# Shaping a minibinder against an archaeal SCP2 domain

The target is an SCP2 sterol-binding domain-containing protein from a Nitrososphaeria archaeon, possibly just one domain of it. The site lies near its C-terminus, where helices and adjoining loops present phenylalanines and leucines among polar residues. The binder is a helical minibinder of 82 residues. All structures and outcomes here are computed predictions, and none has been measured in an assay.

Target sequence: MSSPYEALRELVGRISSDQKLLAELTKKERRFQFRPTDGAPFYLHISPGSIAVHEGETNNPTATVIAASSDLIDVFRGQADPFKLFFSGKLRVQGNLLEAQELARILGSARG

Starting binder: SMTAEEREAQAKADAKVLMKNFRKYVETIKQQFAADPELKRKTKEPFKKNSVEPVENILKDYPPGEAEKTLAEAKAELEKLD

The two are predicted to dock like this:
């Protein structure tokens, strides 16, 4: 049984093993808050040279992503297109949309 | 078992939702660019390119006529960032 928190940790583990993706993603400090509509919050903390996933909430996130846990799991596992969810209204983003778009692109590259 | 007419009607409904949310997205970015001209100068063209590809991918499952029409609408919306 998986949570979106665990699914993101799995994805981050793959990114951390890929020097090119890790370098691209960790050029600057960013924090992305995830708020499942039906589960506990967690966030992605990107630092120069490192990336980590934490339970709970962070202050002043770059962007906040709100969606059902099942949708987040599917996105993190490459089973759903985050842009399709966003433009259909099932996934909402608050804050810096430019940075959220870039995150979605980089995470999508980690799948392929 | 879904008829061509039913598929076309569904695609038109789906396209309306897509474009409603896409327009909101572009308007939000337009406001960010208005507040920060240097951000606009640096990121407008990459943003426009990065917004077209996701829409193209979504529209692959649409009937060709509706896909072409909707893609043209999305591209026209992005030109409002100029």
């Amino acid at each position: 049984m998986s949570s979106p928190y665990e699914a993101l940790r799995e994805l981050v583990g793959r990114i951390s093993s890929d020097q090119k993706l890790l370098a691209e993603l960790t050029k600057k400090e960013r924090r992305f808050q995830f708020r499942p509509t039906d589960g506990a919050p967690f966030y992605l903390h990107i630092s120069p040279g490192s990336i980590a996933v934490h339970e709970g909430e962070t202050n002043n996130p770059t962007a906040t992503v709100i969606a059902a846990s099942s949708d987040l799991i599917d996105v993190f596992r490459g089973q759903a297109d985050p842009f399709k969810l966003f433009f259909s209204g099932k996934l909402r983003v608050q804050g810096n949309l430019l940075e959220a778009q870039e995150l979605a692109r980089i995470l999508g590259s980690a799948r392929g | 078992s879904m008829t061509a007419e039913e598929r076309e009607a569904q695609a038109k409904a789906d396209a309306k939702v897509l474009m409603k949310n896409f327009r909101k997205y572009v308007e939000t970015i337009k406001q960010q660019f208005a507040a920060d001209p240097e951000l606009k100068r640096k990121t407008k063209e990459p943003f426009k390119k990065n917004s077209v590809e996701p829409v193209e991918n979504i529209l692959k499952d649409y009937p060709p006529g509706e896909a072409e029409k909707t893609l043209a609408e999305a591209k026209a919306e992005l030109e409002k960032l100029d």

In the starting model, the binder's first helix runs past target F86, F87, S88 and L97, while its second meets target F83, K84, L98 and Q101. Each design is built from, and compared with, the best so far, called the incumbent. Residues named here with numbers of 81 or above are the target's, and all others are the binder's.

## 1. F47→T and N57→Y

With F47→T and N57→Y, the design comes out far behind in the prediction. In the incumbent, F47 on helix 2 rests against target L98 and Q101, and N57 grazes target D81. The variant cannot be placed reliably on the target. Threonine may be too small and polar to cover L98, but the bulky tyrosine could also be responsible.

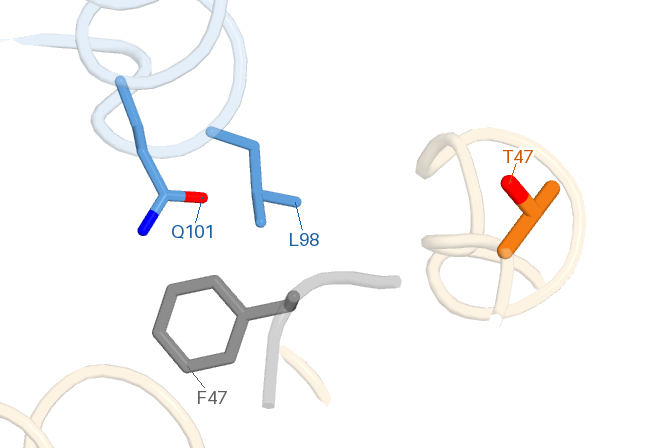
F47→T near target L98 and Q101, overlaid on the incumbent's pose, with the old side chain gray, the new one orange and target residues blue. Each close-up shows one of several predicted models, with close polar atoms joined by dashes; the text follows the consensus of the predictions, so the two can differ.

## 2. V17→H, N21→H and I58→Q

Predicted affinity falls with V17→H, N21→H and I58→Q. On helix 1, V17 ordinarily touches target S88, and N21 lies against target F87 and hydrogen-bonds to its backbone. On helix 2, I58 contacts target F83 and K84. No dependable binding geometry emerges. The histidines may fit poorly, or glutamine may be too polar beside F83, but these effects cannot be separated.

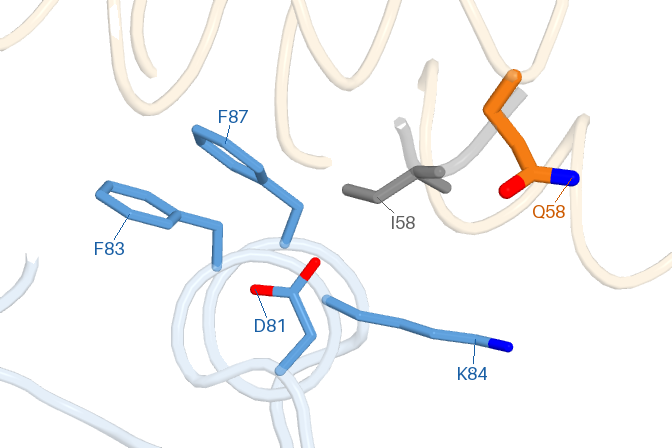
I58→Q overlaid on the incumbent's pose, with target D81, F83, K84 and F87.

## 3. I58→V

The single mutation I58→V underperforms in silico. Valine still meets target F83 and K84, and binder V55 gains a contact with target F87, so the contacts alone do not explain the loss. Valine is one carbon smaller than isoleucine and may fill the space less completely.

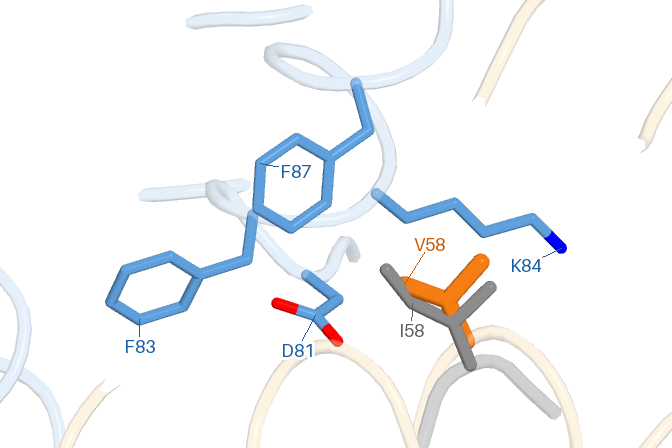
I58→V with target D81, F83, K84 and F87.

## 4. N21→T, F47→Q and D61→E

Combining N21→T, F47→Q and D61→E is computed to be highly unfavorable. The mutations replace the asparagine bonded to target F87's backbone, the aromatic ring on target L98, and a loop residue that only brushes target K84. The resulting complex is too uncertain to read. The first two changes are the likelier causes, since they disturb established contacts.

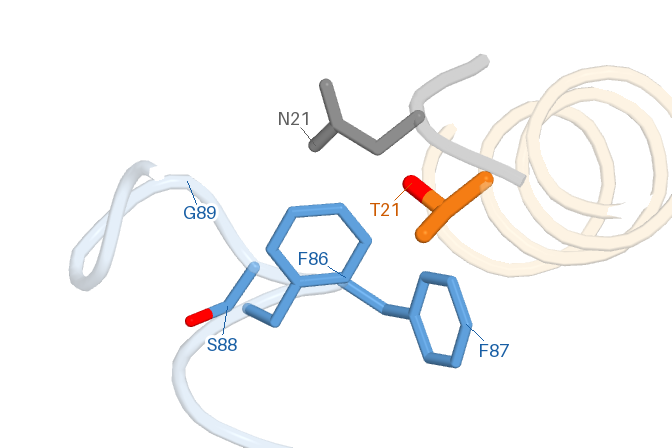
N21→T overlaid on the incumbent's pose, with target F86, F87, S88 and G89.

## 5. Q32→K

With Q32→K alone, the modelled interface deteriorates sharply. Q32, on helix 1, sits just within reach of target G95, N96 and L97, and the lysine variant has no trustworthy placement. Glutamine can both donate and accept hydrogen bonds, whereas lysine only donates and carries a charge that is costly to bury. That difference may matter so close to the target's loop.

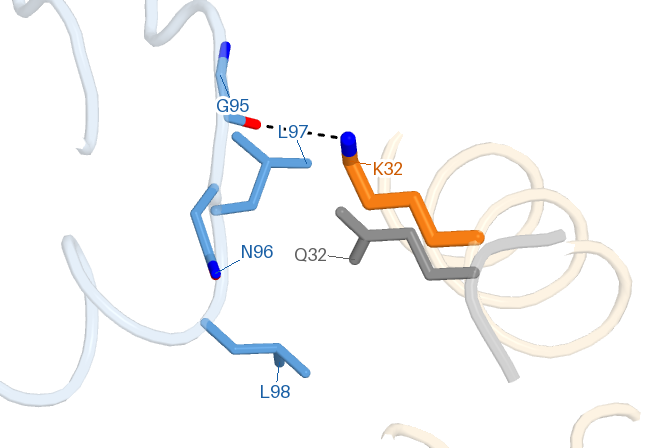
Q32→K with target G95, N96, L97 and L98.

## 6. V17→Q

V17→Q lowers predicted affinity. The incumbent's valine sits against target S88, but with glutamine the binder's position becomes uncertain. Although glutamine could in principle hydrogen-bond to serine, a compact nonpolar side chain seems to suit this spot better.

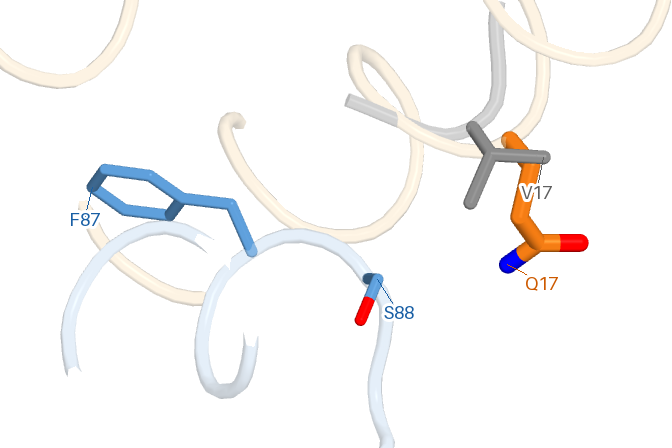
V17→Q with target F87 and S88.

## 7. L18→Y and N21→T

The design carrying L18→Y and N21→T trails far behind in the prediction. Both original residues press on target F87 from helix 1, and the variant yields no credible arrangement. Tyrosine may crowd the ring, while the shorter threonine may miss the backbone hydrogen bond. Either could account for the result.

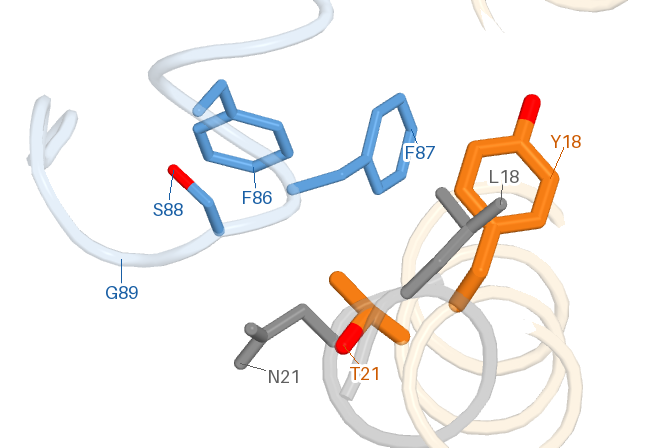
L18→Y and N21→T with target F86, F87, S88 and G89.

## 8. V17→Y, F22→L and I29→L

Together, V17→Y, F22→L and I29→L underperform by a wide margin in silico. In the incumbent, V17 meets target S88, F22 meets F87, and I29 meets L97 and L98. The variant's docking is unresolved. All the replacements are largely hydrophobic, which suggests that shape matters too, though no one mutation can be blamed.

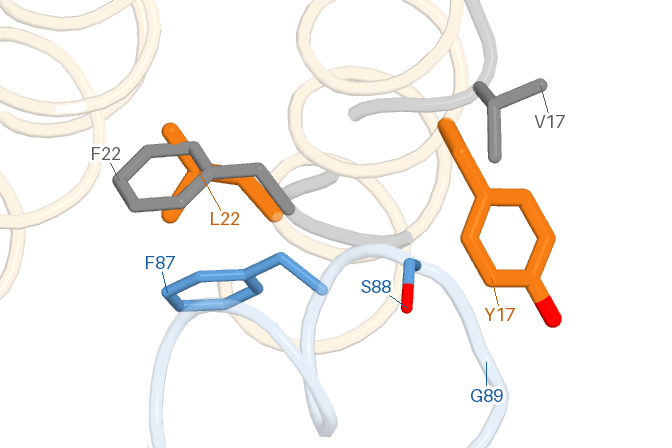
V17→Y and F22→L overlaid on the incumbent's pose, with target F87, S88 and G89.

## 9. N57→D

N57→D is computed to be unfavorable. The asparagine on helix 2 lies at the edge of contact with target D81, and the aspartate variant cannot be positioned with confidence. The two side chains are nearly identical in shape, so repulsion between negative charges is a reasonable inference.

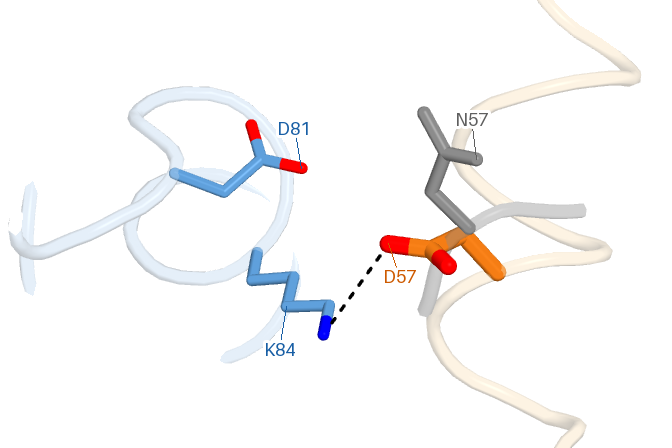
N57→D with target D81 and K84.

## 10. F22→A, F47→E and I58→T

Predicted affinity falls steeply with F22→A, F47→E and I58→T. The original side chains cover target F87, L98 and F83, respectively, and no reliable complex is predicted without them. Each replacement is smaller or more polar, so lost hydrophobic burial is a plausible shared cause.

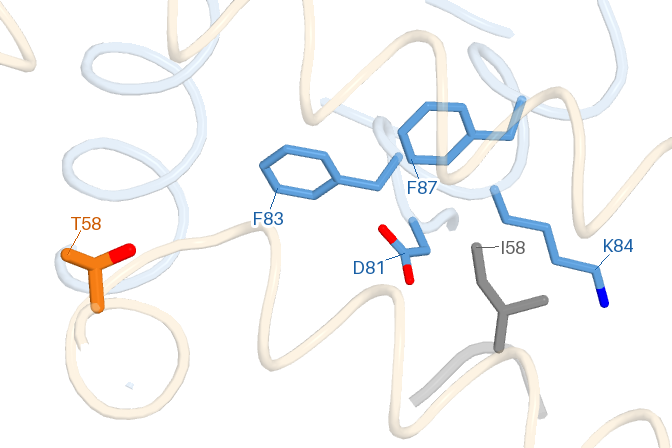
I58→T overlaid on the incumbent's pose, with target D81, F83, K84 and F87.

## 11. I29→Y, L39→F and D61→T

The modelled interface deteriorates greatly under I29→Y, L39→F and D61→T. I29 and L39 normally converge on target L98 from different helices, while D61 skims target K84. The new geometry is uncertain. Aromatic rings may overfill the space around L98, although the loop mutation may also contribute.

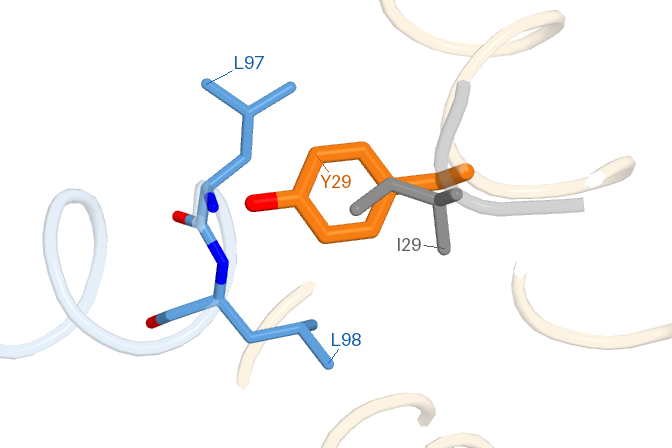
I29→Y overlaid on the incumbent's pose, with target L97 and L98.

## 12. F47→L and P54→Q

With F47→L and P54→Q, the design comes out ahead in the prediction and becomes the incumbent. L47 keeps the contact with target L98 but gives up Q101, and Q54 touches target F83 as proline did. Elsewhere, binder Y25 now leans against target Q101, and Q32 hydrogen-bonds to target N96 and the backbone of L97. The hydrogen bond from binder S51 to Q101 is lost.

Leucine may let the helices settle closer while still covering L98, and removing proline may make helix 2 more regular. Neither mutation can be credited alone.

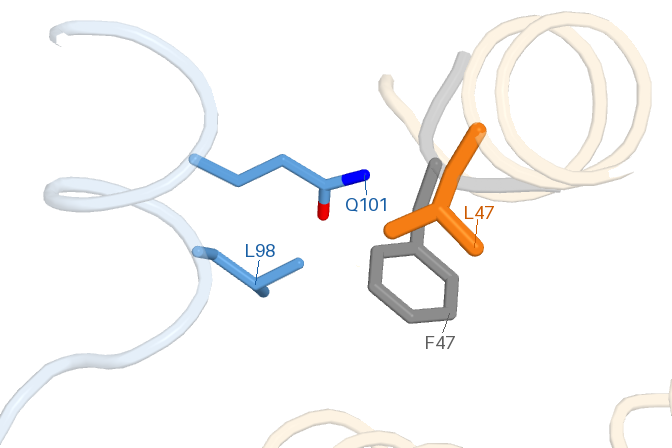
F47→L with target L98 and Q101.

## 13. N50→E

Predicted affinity rises with N50→E, and the mutation is carried forward. N50, on helix 2, has no consistent partner on the target. Glutamate lies against target R105 and forms a salt bridge with it. Its extra length and complementary charge probably explain the gain.

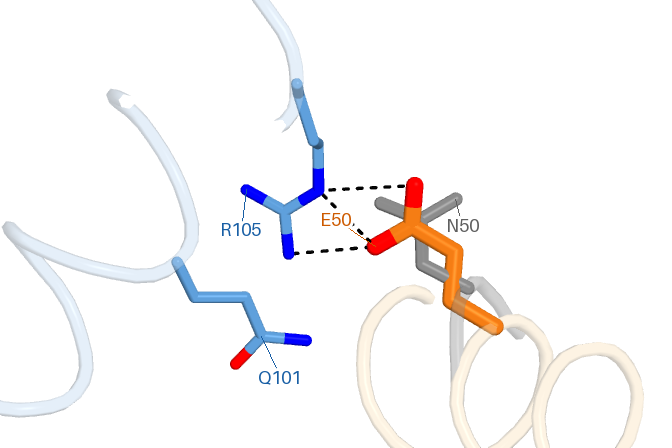
N50→E with target Q101 and R105.

## 14. K80→F

K80→F underperforms the incumbent in silico. Neither side chain at this helix 3 position makes lasting contact with the target. Even so, binder I29 and L39 lose touch with target L98, while L47, apparently borderline, registers against it again. The effect is presumably indirect, and the contacts do not reveal its route.

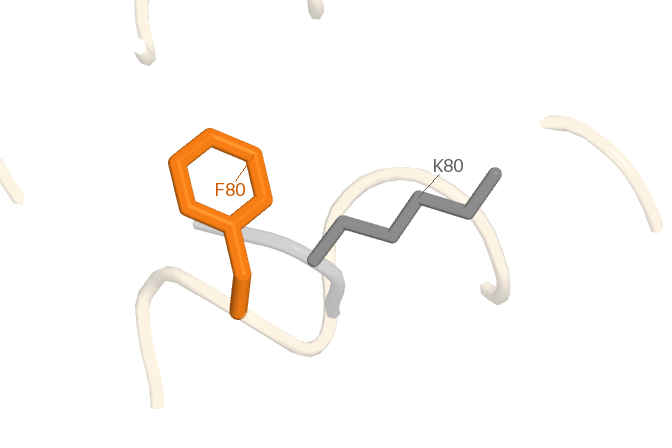
K80→F, with no target residue near enough to be drawn.

## 15. T28→S

T28→S comes out behind in the prediction. Threonine on helix 1 rests against target L97, whereas serine hardly reaches it. Both carry a hydroxyl, so threonine's methyl group is probably what makes the useful hydrophobic contact.

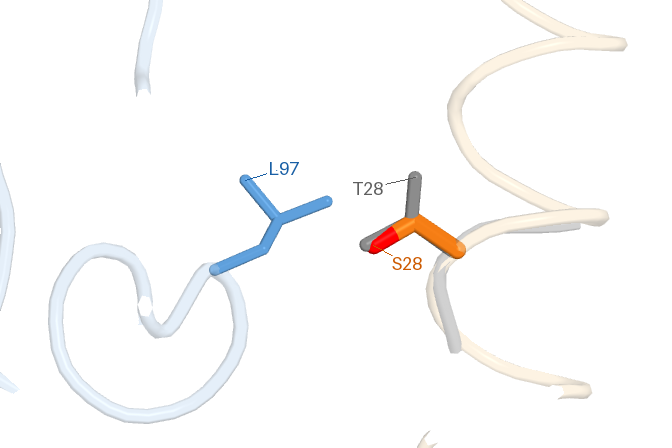
T28→S with target L97.

## 16. E53→Q, Q54→I and E56→K

The modelled interface improves with E53→Q, Q54→I and E56→K, making this design the incumbent. Q54 meets only target F83, but I54 reaches both F83 and F87. Positions 53 and 56 have no stable target contact before or after. Binder L47 again touches target L98, and E50 gains a hydrogen bond to target Q101.

A branched hydrophobic side chain between aromatic rings is the most direct explanation. However, the other mutations make helix 2 less negative and may also help.

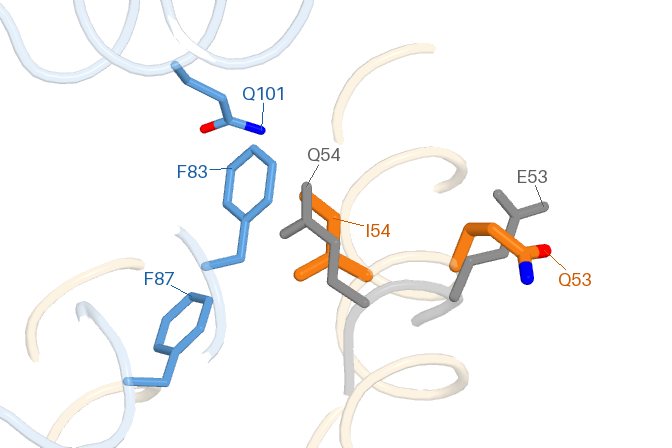
Q54→I and E53→Q with target F83, F87 and Q101.

## 17. N21→T

On its own, N21→T is computed to be unfavorable. Threonine touches target F86 and F87 but loses asparagine's hydrogen bond to the F87 backbone. The added packing apparently does not repay that loss. This mutation may therefore have contributed to the outcomes of designs 4 and 7.

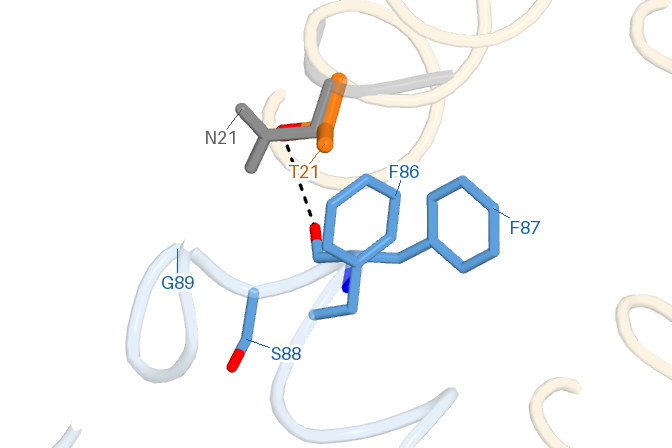
N21→T with target F86, F87, S88 and G89.

## The resulting binder

Design 16 is the best overall, far ahead of the start in the prediction and with a confidently modelled interface. It carries F47→L, N50→E, E53→Q, P54→I and E56→K.

Final binder: SMTAEEREAQAKADAKVLMKNFRKYVETIKQQFAADPELKRKTKEPLKKESVQIVKNILKDYPPGEAEKTLAEAKAELEKLD

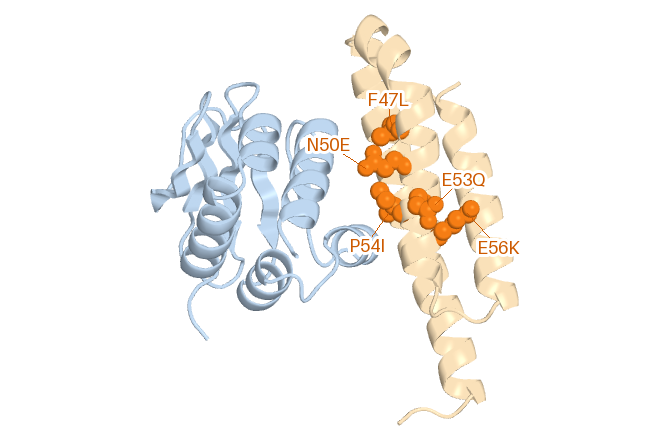
The final complex, with the target pale blue, the binder pale orange and side chains that differ from the start as orange spheres.

## What this target wants from a binder

The predictions favor closely fitted hydrophobic side chains on two patches. Binder L18, F22, Y25, I54 and I58 gather around target F87, with I54 also covering F83 and I58 meeting K84. Binder Y25 and T28 cover target L97, while I29, L39 and L47 surround L98. At the edge, compact V17 suits target S88.

Around these patches, the predictions favor specific polar partners. Binder N21 hydrogen-bonds to the target's F87 backbone, Q32 to N96 and the L97 backbone, N57 to D81, and Y25 and E50 to Q101. Glutamate at 50 can also pair with target R105, although that salt bridge is not among the final model's steady contacts.

The predictions argue against trimming T28 or I58, and against glutamine at 17, threonine at 21, lysine at 32, aspartate at 57 or phenylalanine at the distant position 80. Polar residues at 47 and aromatic replacements at 17, 18, 29 or 39 also look unfavorable, though that evidence comes only from combined mutations.